The target, a putative phospholipid-binding protein or possibly one domain of it, had this sequence: MIGQASTLDTGCATEAYDSVRTHLMERQIAHRAFGRIYDLHVDCSGGRVVLQGRCRTYHTKQLAHEAALDLAESSARVDNQIVVG

The starting binder was a nanobody: QVQLVESGGGSAQPGGSLRLSCAVSGSTALIYTMGWFRQAPGKQRELVARINNIDDSTNYADSVKGRFTISRDNGWNTVYLQSNSLKPEDSAVYYCNVIKLGWRPGDETDYWGQGTQVTVSS

The site centred on a helical stretch of the target, where hydrophobic Val20, Leu24 and Met25 lay among Arg21, Arg27 and Gln28, with Leu71, Ala72 and Glu73 alongside. All three of the nanobody's binding loops (CDRs) and part of its framework met this surface. Residues are numbered sequentially along each chain, without an antibody numbering scheme, and every substitution was in the binder. All structures and binding outcomes here were computed rather than measured.

## Candidate 1: position 102

Swapping Gly102 to Pro gave a binder predicted to be stronger than the starting design, and it became the running best. In CDR3, Gly102 had made a backbone hydrogen bond to the target's Arg21. Proline kept it and added one to the target's Tyr17. Its ring restricts the backbone, which may have steadied the loop.

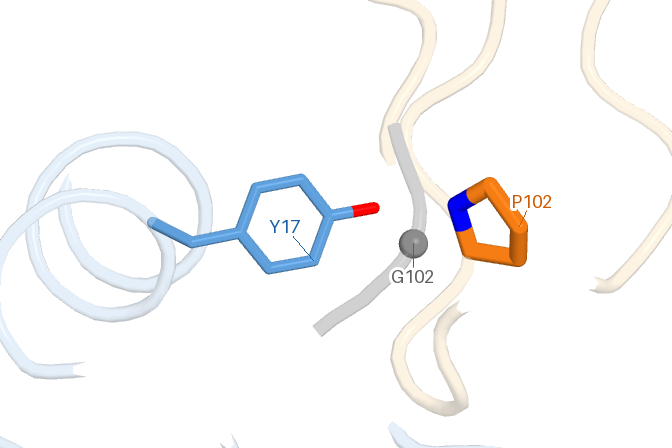
Gly102 to Pro beside the target's Tyr17, with the old side chain gray, the new one orange and target residues blue. The close-ups each come from a single predicted structure, whose polar contacts are dashed; some don't hold up in repeat predictions, and the text doesn't count them.

## Candidate 2: positions 30 and 32

For Leu30 to Arg with Tyr32 to His, the computed verdict was a greatly impaired binder. Arg30, in CDR1, gained a salt bridge to the target's Glu73 but gave up leucine's packing on Leu24 and Met25. His32 only grazed the target's Val20, where tyrosine had packed. Lost hydrophobic contact plausibly outweighed the new charge pair.

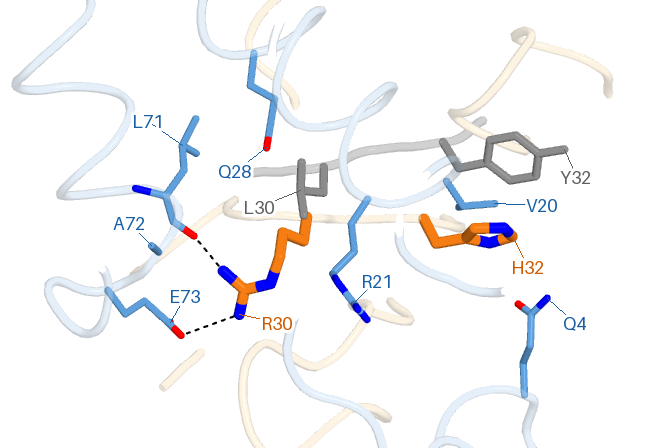
Leu30 to Arg and Tyr32 to His, with the target's Val20, Arg21, Gln28 and Glu73.

## Candidate 3: positions 55 and 107

Between the running best and a variant combining Asp55 to Glu with Asp107 to Lys, the prediction favored the running best. Asp55 had only brushed the target's Arg27, and Glu55 made no steady contact. Lys107 removed a like-charge encounter with the target's Glu73 but formed no salt bridge. The pose shifted, and these contacts did not explain the decline.

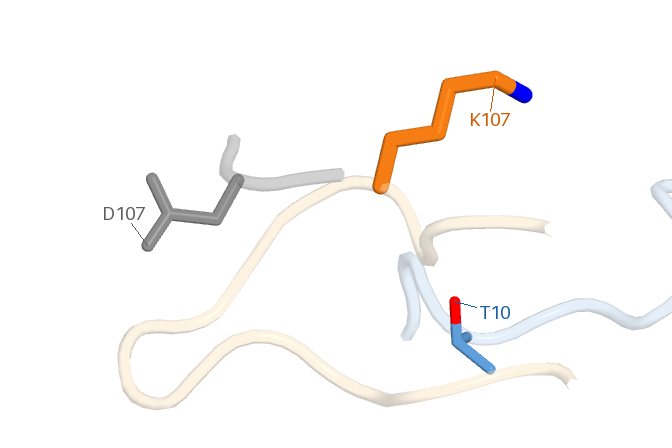
Asp107 to Lys near the target's Thr10, with the old binder laid onto the new pose.

## Candidate 4: positions 28 and 56

Thr28 to Ala with Asp56 to Ser was predicted to impair binding severely. As the pose shifted, position 28 traded a backbone hydrogen bond to the target's Gln28 for packing on Asp70. In CDR2, uncharged Ser56 offered the target's Arg27 only a hydrogen bond in place of aspartate's salt bridge. Either change could have been responsible.

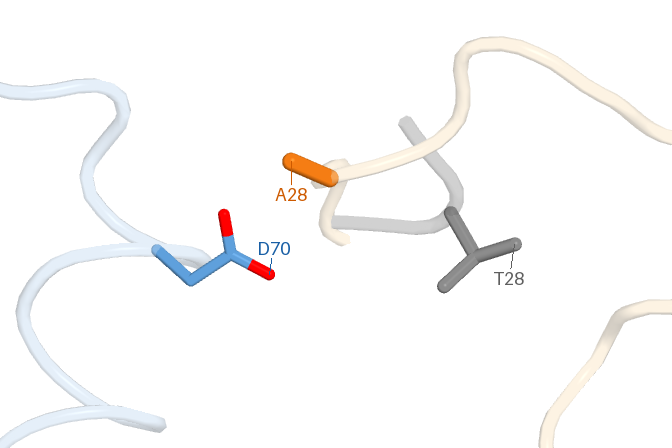
Thr28 to Ala near the target's Asp70, with the old binder laid onto the new pose.

## Candidate 5: position 56

Changing Asp56 to Gly alone left a far weaker predicted binder. The carboxylate that paired with the target's Arg27 was gone, and the complex could not be modelled with confidence. That salt bridge was probably an anchor, although glycine may also have loosened the loop.

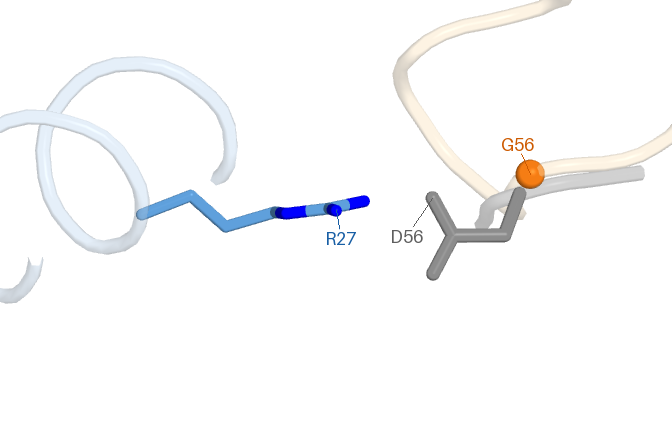
Asp56 to Gly, with the target's Arg27.

## Candidate 6: positions 54 and 56

Ile54 to Phe with Asp56 to Lys was judged, by prediction, a much poorer binder. Again no reliable pose emerged. Lysine would put a positive charge by the target's Arg27, and phenylalanine might crowd Val20 and Leu24, where isoleucine had packed. Their effects could not be separated.

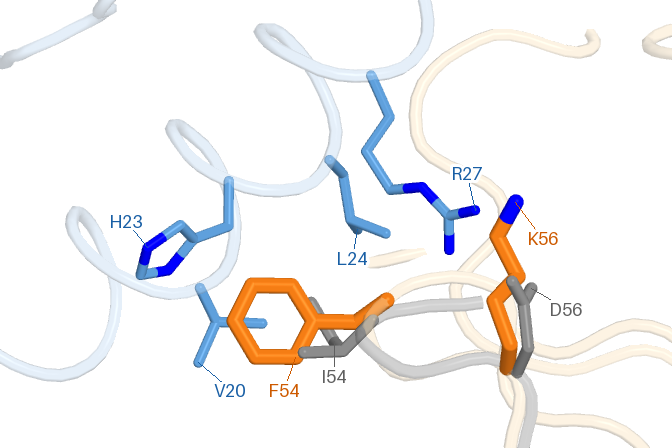
Ile54 to Phe and Asp56 to Lys, laid onto the earlier design's pose, with the target's Val20, His23, Leu24 and Arg27.

## Candidate 7: position 54

Of the running best and the Ile54 to Val variant, neither was predicted to bind better. Valine kept the packing on the target's Leu24 and the backbone hydrogen bond to Arg27, while touching His23 instead of Val20. A slightly smaller branched side chain apparently sufficed, but isoleucine stayed.

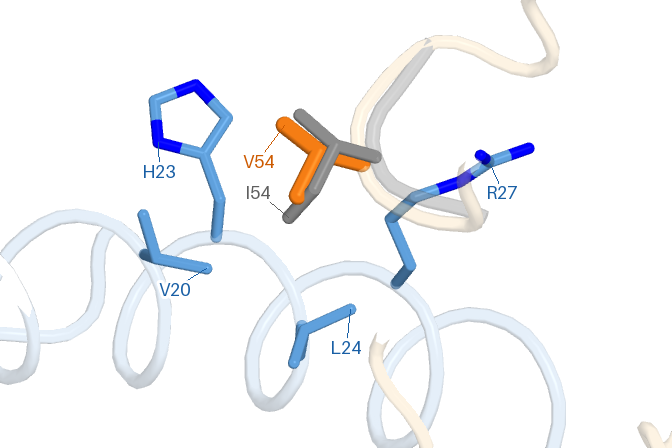
Ile54 to Val, with the target's Val20, His23, Leu24 and Arg27.

## Candidate 8: positions 102 and 106

Pro102 to Gln with Gly106 to Phe improved predicted binding, and both were carried into a new running best. Gln102 lost proline's backbone hydrogen bonds, but Phe106 packed on the target's Arg21, where glycine had made no steady contact. Aromatic rings often lie well against arginine. The binder's Tyr32 and Leu101 also gained packing on the target's Leu24, so the benefit may have been spread across the interface.

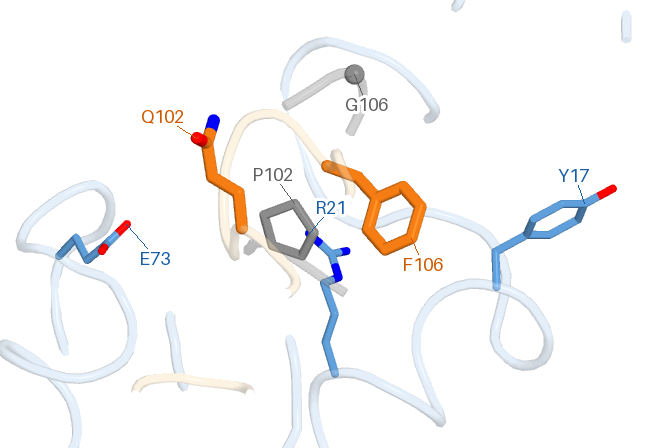
Pro102 to Gln and Gly106 to Phe, with the target's Tyr17, Arg21 and Glu73.

## Candidate 9: position 30

Swapping Leu30 to Arg, this time alone, made the modelled binding far weaker. Arginine again reached the target's Glu73 and abandoned Leu24 and Met25, while the binder's Tyr32 lost its packing too. The salt bridge seemed poor compensation for uncovering this hydrophobic patch.

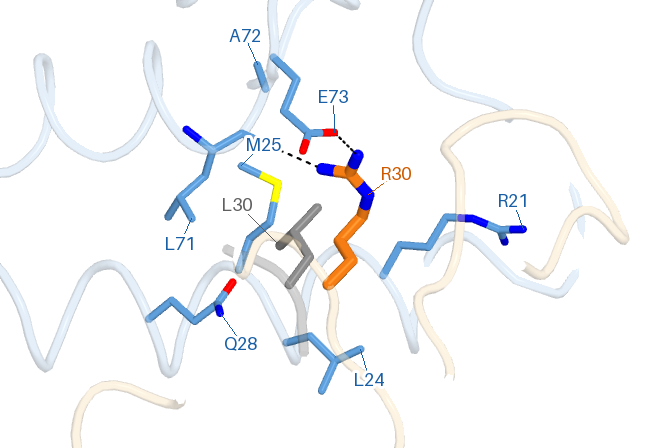
Leu30 to Arg, with the target's Leu24, Met25, Gln28 and Glu73.

## Candidate 10: position 106

For Phe106 to Pro, the computed verdict was an equivalent binder, and phenylalanine was retained. Pro106 made no steady contact, but its neighbor Pro105 now packed on the target's Tyr17 and Arg21. The aromatic ring thus looked dispensable, perhaps because the loop could cover Arg21 another way.

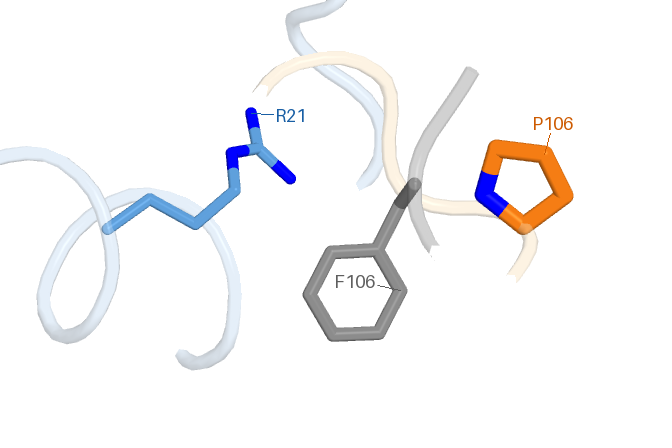
Phe106 to Pro, with the target's Arg21.

## Candidate 11: position 30

Set against the Leu30 to Val variant, the running best was by far the better predicted binder. Valine still packed on the target's Leu24 but lost Met25 and the backbone hydrogen bond to Gln28. The binder's Thr28 and Tyr32 lost contacts as well. Hydrophobicity alone was apparently insufficient, and leucine's reach and shape seemed to help seat CDR1.

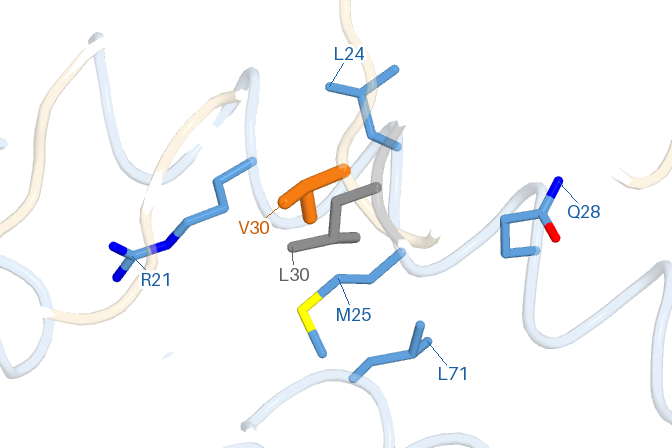
Leu30 to Val, with the target's Leu24, Met25 and Gln28.

## Candidate 12: positions 32 and 56

Tyr32 to Trp with Asp56 to Tyr impaired predicted binding. Tryptophan preserved the packing on the target's Val20 and Leu24. Tyr56, however, scarcely met the target's Arg27, and the binder's Asn53 lost its backbone hydrogen bond to that residue. The missing salt bridge was the likelier cause, though the pair left this unproven.

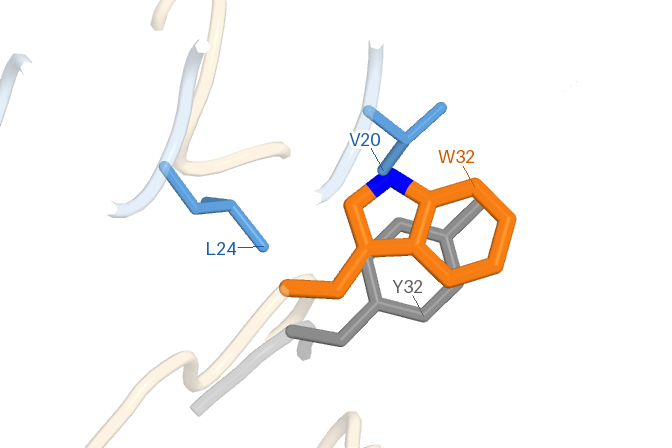
Tyr32 to Trp, with the target's Val20 and Leu24.

## Candidate 13: position 103

Replacing Trp103 with Thr produced a much weaker binder in the prediction. Tryptophan had packed among the target's Arg21, Thr22, Met25, Cys44, Val49 and Ala72, with a backbone hydrogen bond to Arg21. Threonine touched only Ala72, presumably being too small to fill this largely nonpolar pocket.

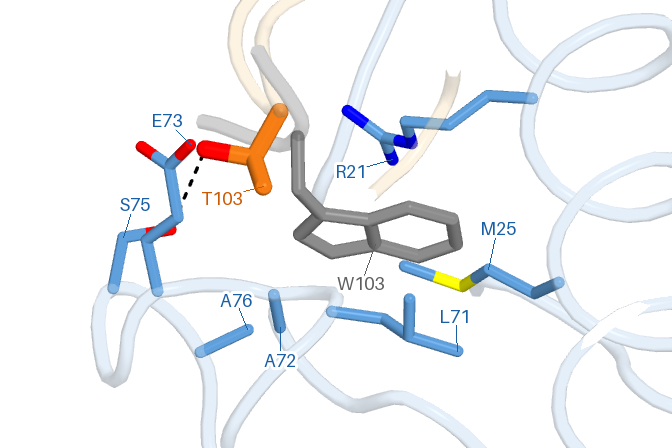
Trp103 to Thr, with the target's Arg21, Met25 and Ala72.

## Candidate 14: position 100

The predicted verdict on Lys100 to Gln was a severely impaired binder. Lysine had formed a salt bridge from CDR3 to the target's Glu73, whereas neutral glutamine found no steady partner. The binder's Thr28 and Leu30 also lost their backbone hydrogen bonds to the target's Gln28, suggesting that the charge pair helped position CDR1 too.

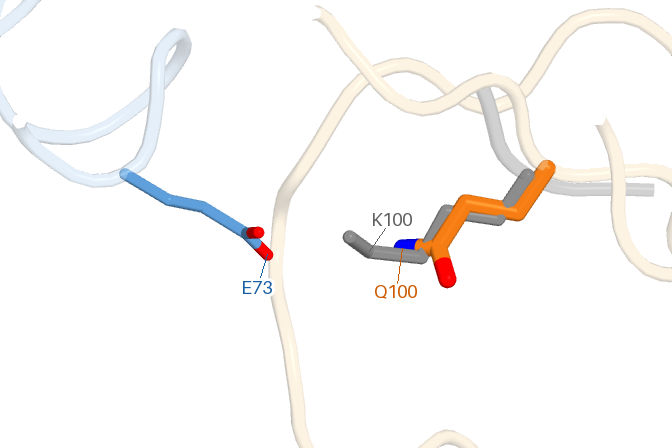
Lys100 to Gln, with the target's Glu73.

## Candidate 15: position 27

Of the running best and the Ser27 to Thr variant, the running best was expected to bind better. Both side chains merely skimmed the target's Glu73. Elsewhere, backbone hydrogen bonds from the binder's Thr28 and Leu30 to the target's Gln28 disappeared, as did that from Trp103 to Arg21. Threonine's extra methyl group may have nudged CDR1 out of place.

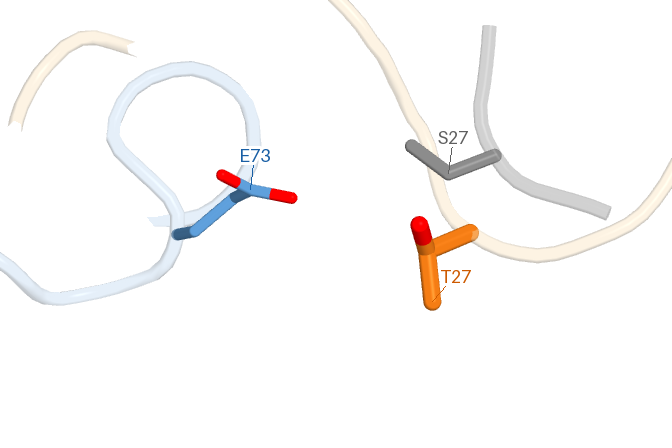
Ser27 to Thr, with the target's Glu73.

## Candidate 16: positions 32 and 106

Tyr32 to Leu with Phe106 to Pro reduced predicted binding. Leu32 kept contact with the target's Leu24 but not Val20, and Pro106 did not retain the packing on Arg21. Since Pro106 alone had made little difference, the smaller side chain at position 32 was the probable cause.

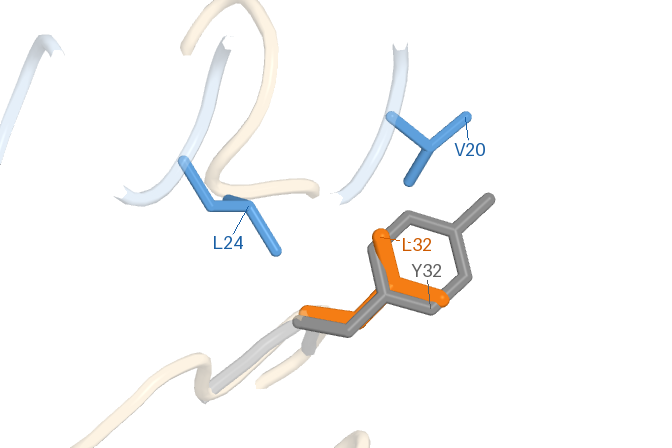
Tyr32 to Leu, with the target's Val20 and Leu24.

## Candidate 17: positions 32 and 56

Combining Tyr32 to Leu with Asp56 to Glu left a weaker predicted binder. Leu32 again missed the target's Val20. Glu56 preserved the salt bridge to the target's Arg27, although the binder's Ile54 lost its backbone hydrogen bond there. Leu32 might have explained the decline by itself, so the effect of the longer acid remained uncertain.

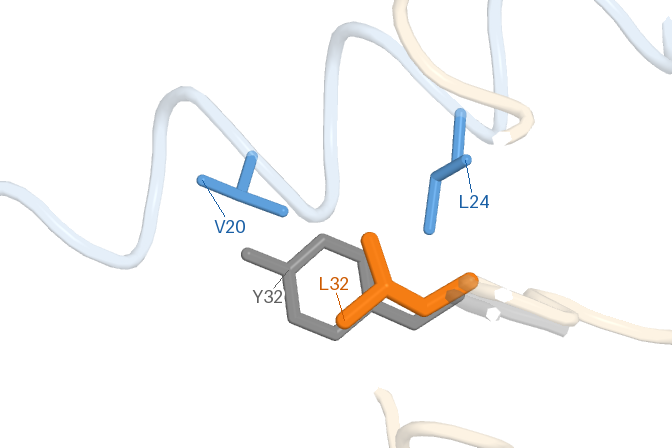
Tyr32 to Leu, with the target's Val20 and Leu24.

## What the predictions favored

The best design overall was candidate 8, which carried Gln102 and Phe106 in place of two starting glycines. It had a confidently modelled interface and was predicted to bind far better than the start.

Its sequence was: QVQLVESGGGSAQPGGSLRLSCAVSGSTALIYTMGWFRQAPGKQRELVARINNIDDSTNYADSVKGRFTISRDNGWNTVYLQSNSLKPEDSAVYYCNVIKLQWRPFDETDYWGQGTQVTVSS

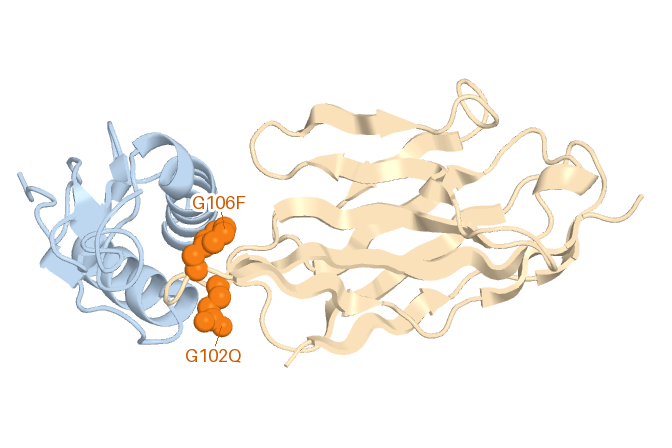
The whole final complex, with the target pale blue, the binder pale orange and side chains that differ from the start as orange spheres.

The predictions favored a hydrophobic center held by two salt bridges. The binder's large Trp103 filled the pocket by the target's Met25, Cys44 and Val49, and Leu30 covered Leu24 and Met25. The target's Val20 and Leu24 appeared to suit an aromatic at binder position 32, with isoleucine or valine nearby at 54. An acid at 56, with aspartate the best supported, paired with the target's Arg27, and lysine at 100 paired with Glu73.

Positions 102 and 106 allowed more variety, and the improved designs replaced glycine at one or both. The changes to avoid, on these predictions, were shrinking Trp103, shortening or charging Leu30, removing either salt bridge, and disturbing CDR1's backbone bonds to the target's Gln28, as even threonine at position 27 did.